# Mutating a minibinder against a bacterial integrase

A histidine sits at the end of a helix in this target, an integrase from Pseudomonadota (the sequence may cover just one domain). Its ring can both hydrogen-bond and pack against other side chains, and it was part of the site facing a 91-residue helical minibinder. All structures and outcomes here came from computer prediction, not from experiments.

Target sequence: MKQARVLTEQEQRRLLAVIADTRYAARNRIAFMLSYMGGLRVGEIAALTVGDVLDGQGGVREQIRLSAEITKGGHARTAFVNDRLRKEVERYTAGLNAKQREPERPLLVTQKGKPFTANVLCQLMGGLYKQAGFDGASSHSGRRWFITKLAHSGVSAKVIMTLAGHKHLSTTQRYIDVNDDMLRKAVAVL

Starting binder: SDNLTPEEQEALDKKLAIEFLNAAIAFLRGESDMNEDGLEAKAEETVKGISNLKMIQEVLRLYLLAKYGKDSTKEEREKIIKEIKDYIASL

Predicted starting complex, target first:
């Protein structure tokens, strides 16, 4: 089967319009925004807690630490939060009540109030793509767009691979070390 | 290496980059039986042979566009192909 088609920005706007008509629109929207703007994999999104995105003051973290146990490769990594994603996280979390905002609570919950598994979230996202008319798109499509958008913007491959938690090719270790400022600036183009 | 002049190394770098980038174009057009893993292996082999760090960066950036843009719209694939061709022409 095909991997995962990448949506144009116009197609993304149509997807978001379809999402806005769903019963759990705010939850569905933030799941897609974490994929498209943060480059997170579906399993990483499903595993997020409120404390991963909100600090102890209730502010949105500029960085989301993804522990080794939830990443695909078993290596901890950090996702970076630009202004657009920050506003989306603020909007979503503002709708949570005090119990739902407790740091250990899942960021995203099913209709029964339980955490998503990676598979259930993958099915939800795939269904929403299908509802919007995007056969061939999947829970992988947003991360693929994240990578291609950064690459089109001229962001260096090592920075992109770091941001996405992508397997580094052996020669990328010859580059200057990537730092947080480079990573923050890179996601700002989204 | 101790075997090549700077001019000879530059020519080798360009040759390797162009060979890979043409393979990436063929991959994007469906004119190759190579899959994503094959494209990745070819990219790795190519950049191992290139000494110019800026060229390695561009080859890898264009590799990422090809890999992750393969299943995009035809318009997006042609945009990526144009970007690859423009880079080849600049060499």
């Amino acid at each position: 089967m095909k991997q995962a088609r990448v949506l144009t920005e116009q197609e993304q706007r149509r997807l978001l319009a379809v999402i806005a008509d769903t019963r759990y629109a705010a939850r569905n929207r933030i799941a897609f925004m974490l994929s498209y703007m943060g480059g997170l994999r579906v399993g990483e999104i499903a595993a997020l807690t409120v404390g991963d995105v909100l600090d102890g003051q209730g502010g949105v973290r500029e960085q989301i630490r993804l522990s080794a146990e939830i990443t695909k490769g078993g290596h901890a990594r950090t996702a970076f939060v630009n202004d657009r994603l920050r506003k989306e996280v603020e909007r979503y979390t503002a709708g949570l009540n005090a119990k739902q905002r407790e740091p250990e609570r899942p960021l995203l919950v099913t209709q029964k109030g339980k955490p998503f598994t990676a598979n259930v979230l993958c099915q939800l996202m795939g269904g929403l793509y299908k509802q919007a008319g995007f056969d061939g798109a999947s829970s992988h499509s947003g991360r693929r767009w994240f990578i291609t958008k950064l690459a089109h913007s001229g962001v260096s491959a090592k920075v992109i691979m770091t941001l996405a938690g992508h397997k580094h090719l052996s020669t990328t270790q010859r580059y200057i070390d990537v730092n947080d400022d480079m990573l923050r600036k890179a996601v700002a183009v989204l | 290496s101790d075997n090549l002049t700077p001019e000879e190394q530059e020519a080798l770098d360009k040759k390797l980059a162009i060979e890979f980038l043409n393979a990436a174009i063929a991959f994007l057009r469906g004119e190759s039986d190579m899959n994503e893993d094959g494209l990745e292996a070819k990219a790795e082999e190519t950049v191992k042979g290139i000494s110019n760090l800026k060229m390695i960066q561009e080859v890898l950036r264009l590799y990422l566009l090809a890999k992750y843009g393969k299943d995009s719209t035809k318009e997006e694939r042609e945009k990526i192909i144009k970007e690859i061709k423009d880079y080849i022409a600049s060499l």

In the starting model, the binder's third helix laid Leu60, Leu64, Leu65 and Tyr68 across the target. Its second helix ran past target Leu169 and Ser170, and its fourth met that histidine, His152. Every mutation below was in the binder, and each variant was built on the best design so far.

## Glu36→Gln, Leu65→Arg and Ser72→Val

Computationally, the binder carrying these three mutations bound far worse than the starting design. No reliable complex emerged. Binder Glu36 had hydrogen-bonded to target Gln3, Ser72 had grazed target Val6, and Leu65 had packed against target Thr148, Ala151 and His152. A charged arginine plausibly suited that packing site poorly, but the mutations were not separated.

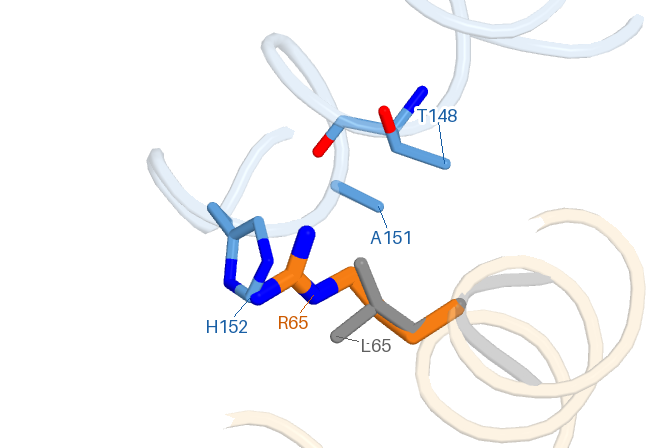
Leu65→Arg, overlaid on the earlier design's pose near target Thr148, Ala151 and His152, with the old side chain gray, the new one orange and the target's residues blue. Only one of the repeated predictions is pictured each time, with dashes for its possible hydrogen bonds; the description keeps to bonds found in a majority of the models.

## Leu65→Thr

The predicted outcome for Leu65→Thr alone was a large loss. The model no longer placed the binder with confidence. Threonine is shorter, more polar and less comfortable in a helix than leucine, so it probably could not cover target Thr148, Ala151 and His152 in the same way.

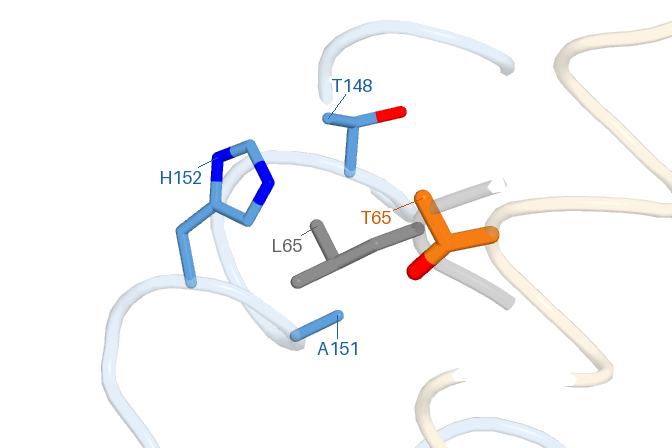
Leu65→Thr beside target Thr148, Ala151 and His152.

## Leu64→Phe, Ser72→Asp and Thr73→Asn

Modelled binding with these mutations was much weaker than for the starting design. The binding mode became uncertain. Binder Leu64 had nestled among target Ala157, Ile160 and Met161, whereas loop residues Ser72 and Thr73 had only brushed target Val6 and Arg5. A rigid ring may have crowded that hydrophobic patch, though the loop mutations could also have contributed.

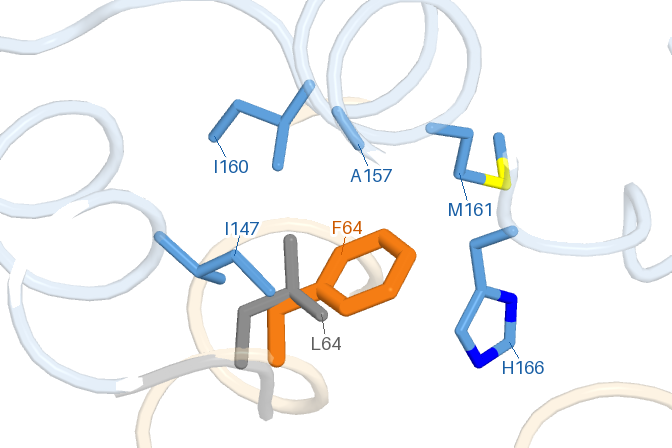
Leu64→Phe among target Ile147, Ala157, Ile160, Met161 and His166.

## Val47→Ile, Leu60→Val and Ser72→Val

With this trio, the predicted interaction was badly undermined. There was no dependable pose to inspect. Binder Val47 had rested on target Thr171, Leu60 on target Leu169, and Ser72 lightly on target Val6. Valine at 60 stayed hydrophobic but had less reach, which is one possible cause among the three.

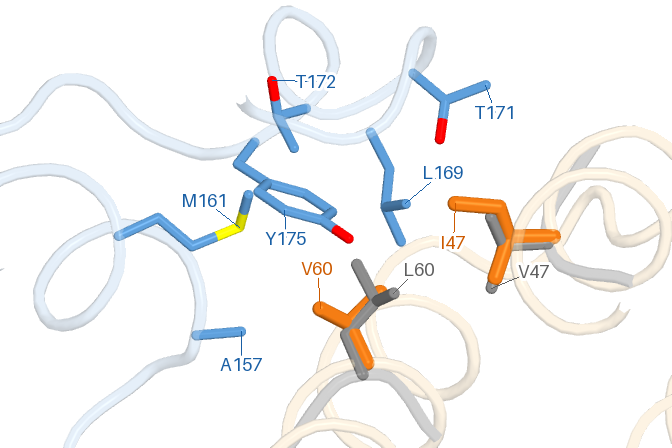
Leu60→Val and Val47→Ile near target Ala157, Met161, Leu169, Thr171, Thr172 and Tyr175.

## Ser51→Glu

Relative to the starting design, Ser51→Glu was predicted to bind about the same. Neither residue at this binder loop position kept up contact with the target, so the added charge presumably faced solvent. The mutation was not kept.

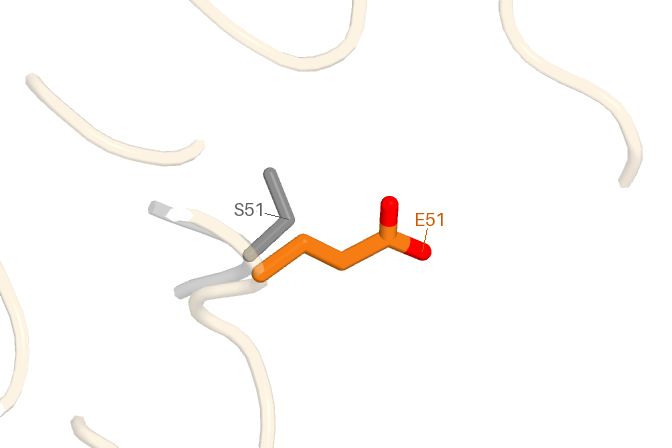
Ser51→Glu, with no target residue close enough to draw.

## Leu65→Ala

Computationally, the Leu65→Ala binder fared far worse than the starting design. It lacked a convincing docked position. Alanine is nonpolar and favors helices, so the likeliest problem was the missing bulk against target Thr148, Ala151 and His152.

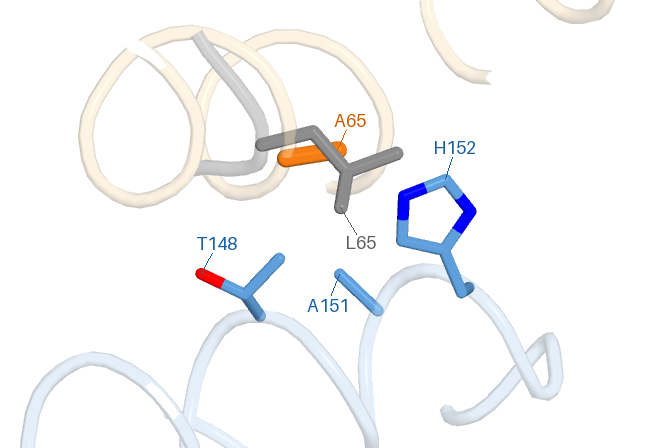
Leu65→Ala facing target Thr148, Ala151 and His152.

## Leu65→Ile

The computed outcome for Leu65→Ile was a loss. Isoleucine still packed on target Ala151 and His152, but no longer on Thr148. Binder Tyr68 picked up that threonine and Leu60 gained packing, while hydrogen bonds to target Ser170, His166 and His152 disappeared. Isoleucine matches leucine in size but branches closer to the backbone, which suggests that shape mattered here as well as hydrophobicity.

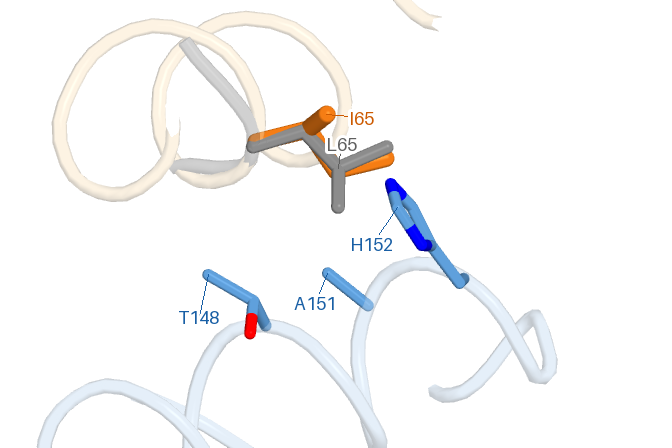
Leu65→Ile against target Thr148, Ala151 and His152.

## Glu83→Arg

Modelled binding with Glu83→Arg was better than for the starting design. Glutamate, on the binder's fourth helix, had hydrogen-bonded to target His152. Arginine did that too and also packed against the histidine, probably helped by its long chain and flat guanidinium group. Elsewhere, binder Ser72 settled onto target Val6, and Glu36 gave up its hydrogen bond to target Gln3, pairing with target Arg144 instead. This became the best design so far.

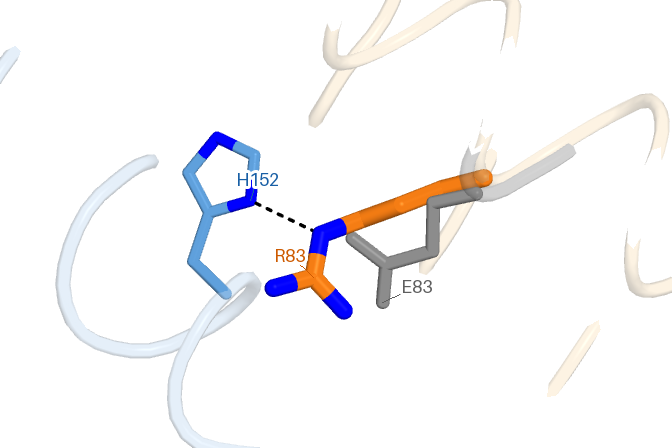
Glu83→Arg next to target His152.

## Ala43→Gly, Val47→Leu and Gln57→Trp

These mutations weakened the predicted interaction compared with the Arg83 design. Binder Gln57 had hydrogen-bonded to the backbone of target Ala157 and Lys158. Tryptophan packed against those residues, plus Thr172 and Tyr175, but without the hydrogen bonds. Binder Gly43 lost alanine's faint contact with target Leu169, and Leu47 only skimmed the surface. Trading polar bonds for bulk may have been costly, although glycine could also have loosened the second helix.

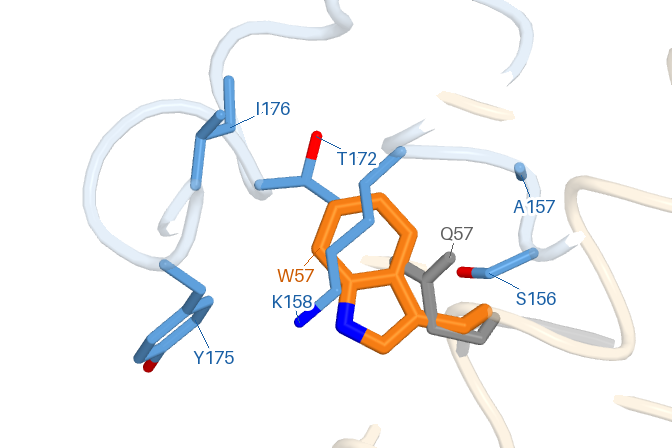
Gln57→Trp near target Ser156, Ala157, Lys158, Thr172, Tyr175 and Ile176.

## Leu53→His, Leu65→Val and Lys79→Arg

Relative to the best design so far, this variant was predicted to bind far worse. All three positions lost packing. Binder His53 hardly reached target Tyr175, Arg79 left target His152, and Val65 held His152 but not Thr148 or Ala151. Binder Lys67 also lost its backbone hydrogen bond with target Arg144. The result fitted a need for leucine's reach at 65, without isolating it.

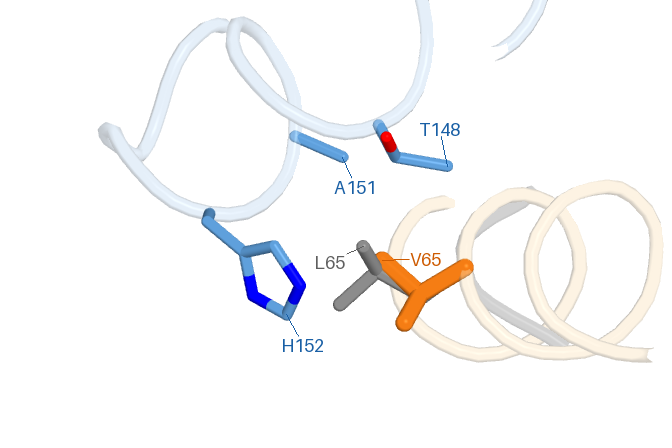
Leu65→Val beside target Thr148, Ala151 and His152.

## Lys42→Tyr

Computationally, the Lys42→Tyr binder bound less well than the best design so far. Neither side chain at this second-helix position had a lasting target contact. Binder Glu44 gained packing on target Leu169 and Ser72 lost it on target Val6, but these shifts offered no clear explanation.

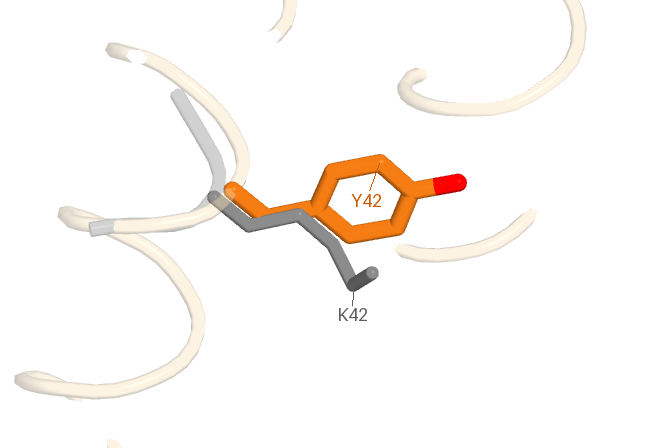
Lys42→Tyr, with no target residue within drawing range.

## Glu36→Ser, Arg61→Thr and Asp71→Lys

The predicted outcome for this combination was a large loss. Binder Ser36 could not replace glutamate's salt bridge with target Arg144. Thr61 still packed on target Ala151, but lacked arginine's hydrogen bond to that backbone and its contact with Gly154. Binder Gln57 lost its backbone partners too. Lys71 gained packing on target Gln3 and a backbone hydrogen bond with Val6, apparently too little to compensate.

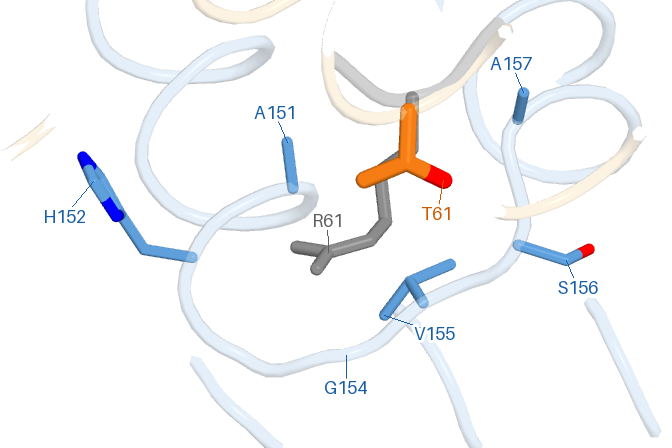
Arg61→Thr near target Ala151, His152, Gly154, Val155, Ser156 and Ala157.

## Ala43→Ser, Leu65→Phe and Tyr68→Leu

Modelled binding with these mutations fell far below the best design so far. The prediction did not settle on a trustworthy complex. Binder Tyr68 had packed on target Arg144, Ile147 and His166 and hydrogen-bonded to His166, a bond leucine's side chain cannot make. Phenylalanine changed the shape at 65, and serine added polarity near target Leu169. Any of these could have contributed.

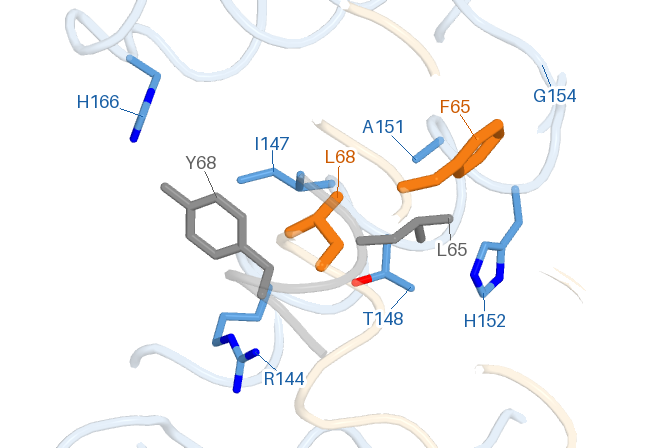
Tyr68→Leu and Leu65→Phe among target Arg144, Ile147, Thr148, Ala151, His152, Gly154 and His166.

## Glu44→Asp, Gln57→Asp and Lys67→Arg

Together, these mutations reinforced the predicted interaction. Binder Asp44 kept the hydrogen bond to target Ser170, added one to its backbone and packed on Leu169. Asp57 kept the bond to the backbone of target Ala157 and engaged Ser156, giving up Lys158 and Ile176. Arg67 preserved lysine's bonds to target Arg144 and His166.

Both aspartates sat where a target helix begins, and exposed backbone NH groups at such places often suit a short carboxylate. Binder Leu60 and Leu64 also gained packing, on target Met161 and Ile147 respectively, while Arg83 lost its earlier hydrogen bond to target His152. No single mutation could be credited. All three joined Arg83 in the best design so far.

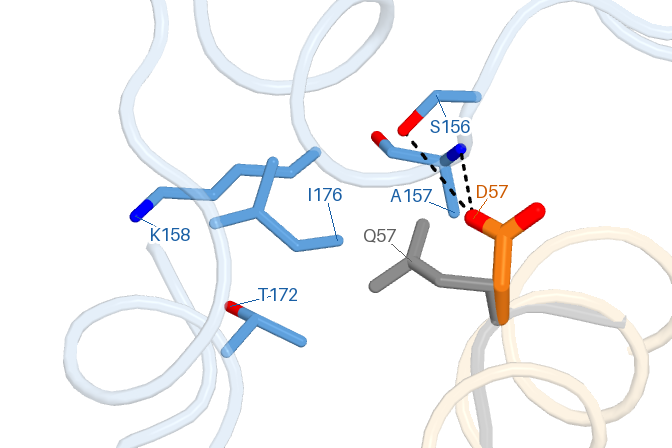
Gln57→Asp near target Ser156, Ala157, Lys158, Thr172 and Ile176.

## Glu36→Ala, Glu40→Ala and Glu76→Arg

Relative to the new best design, this variant was predicted to bind much worse. Binder Ala36 lost the salt bridge with target Arg144, although Asp71 formed one, and Ala40 scarcely met target Leu169. Arg76 abandoned target His152 for Thr8. Binder Lys79 also left His152, and Arg67 lost its hydrogen bonds. Arginine was evidently no general recipe for holding that histidine, though the alanines may have shared the blame.

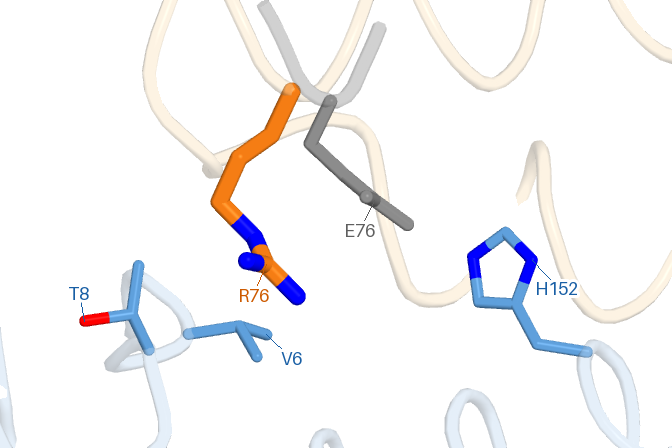
Glu76→Arg with target Val6, Thr8 and His152.

## Glu36→Lys, Asp57→Ala and Arg61→Lys

Computationally, this binder fared far worse than the best design so far. Its position on the target was unresolved. Lys36 put a positive charge where glutamate had paired with target Arg144, and Ala57 removed the carboxylate that had bonded to target Ser156 and Ala157. Lys61 kept its charge but lacked the guanidinium of arginine, which had bonded to the backbone of target Val155. Each was a plausible cost.

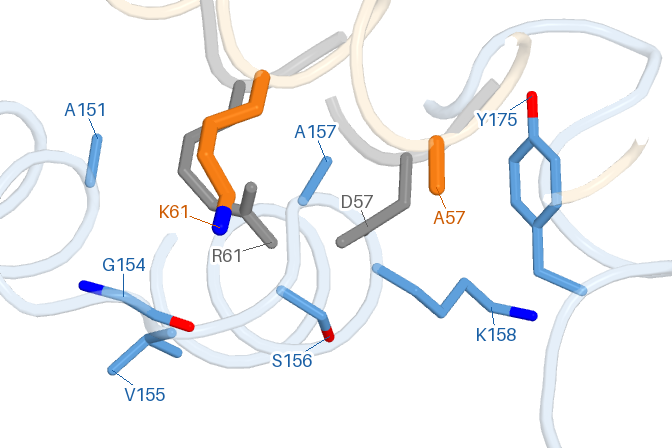
Arg61→Lys and Asp57→Ala near target Ala151, Gly154, Val155, Ser156, Ala157, Lys158 and Tyr175.

## Asp44→Ser, Asp57→Glu and Leu60→Tyr

The computed outcome for these mutations was a large loss. Binder Glu57 reproduced aspartate's contacts, but Ser44 lost the hydrogen bonds to target Ser170. Tyr60 stayed on target Leu169 while exchanging Met161 for Ala157, and binder Glu40 slipped off Leu169. That pointed more toward positions 44 and 60 than 57, without proving it.

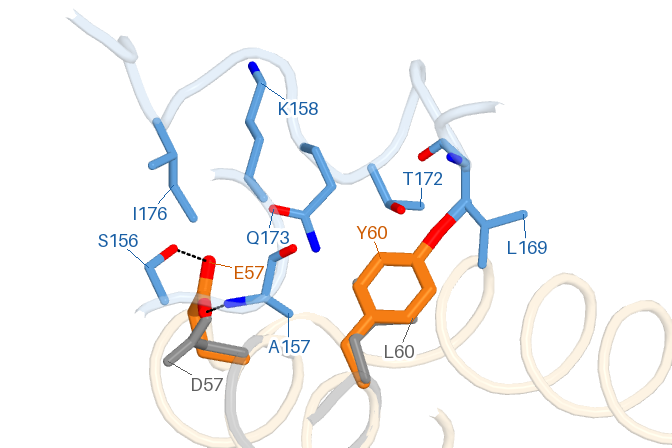
Asp57→Glu and Leu60→Tyr near target Ser156, Ala157, Lys158, Leu169, Thr172, Gln173 and Ile176.

## Arg61→His, Leu65→Tyr and Ile80→Val

Modelled binding with this set was far poorer than for the best design so far. Binder His61 still bonded to the backbone of target Val155. Tyr65 packed on target Ala151 and His152 and bonded to the Ala151 backbone, but missed Thr148. Val80 lost a marginal contact with target His152, and binder Glu40 and Leu60 both came off target Leu169. The rings may have shifted the binder enough to outweigh its new contacts.

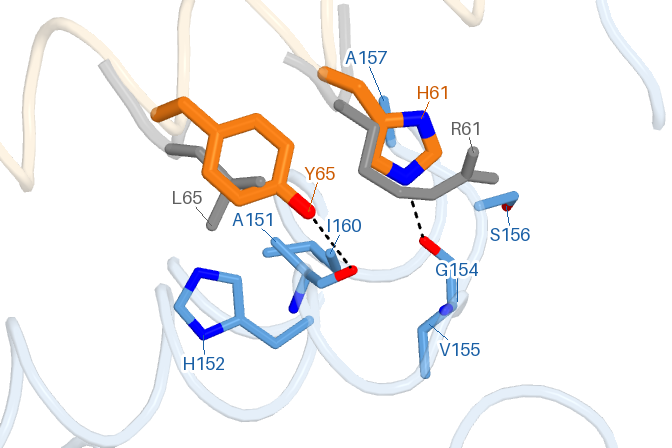
Arg61→His and Leu65→Tyr near target Ala151, His152, Gly154, Val155, Ser156, Ala157 and Ile160.

## The resulting design

The overall best carried Glu44→Asp, Gln57→Asp, Lys67→Arg and Glu83→Arg. It was predicted to bind far better than the starting design, with a confidently modelled interface.

Final binder: SDNLTPEEQEALDKKLAIEFLNAAIAFLRGESDMNEDGLEAKADETVKGISNLKMIDEVLRLYLLARYGKDSTKEEREKIIKRIKDYIASL

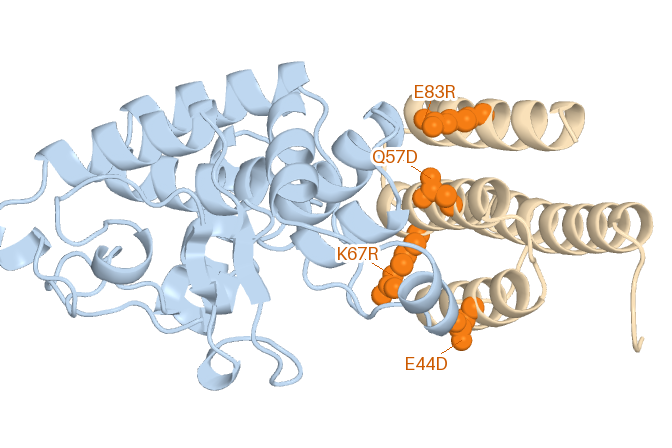
The whole final complex, with the target pale blue, the binder pale orange and the side chains that differ from the start as orange spheres.

## What this target wants from a binder

The predictions favored a leucine-rich third helix. The clearest case was binder Leu65 against target Thr148, Ala151 and His152, where even isoleucine did worse and alanine or threonine did far worse. Binder Leu64 covered target Ile147, Ala157, Ile160 and Met161, Leu60 bridged Met161 and Leu169, and Tyr68 supplied a ring and a hydrogen bond at His166. Those three were only mutated in combinations, so their case was less direct.

Around that core, the models favored carboxylates: binder Asp44 at target Ser170, Asp57 at Ser156 and Ala157, and Glu36 at Arg144. Binder Arg61 reached the target backbone at Val155, and Arg67 bonded to Arg144 and His166. Target His152 was enclosed by binder Glu76, Lys79 and Arg83, the last bonding to its backbone in the final model. Only Arg83 improved predicted binding as a lone mutation.

The predictions argued against shrinking or reshaping the central leucines, putting aromatic rings in their place, or stripping out the surrounding acids. Even a position away from the interface, such as binder Lys42, could not be assumed free to change.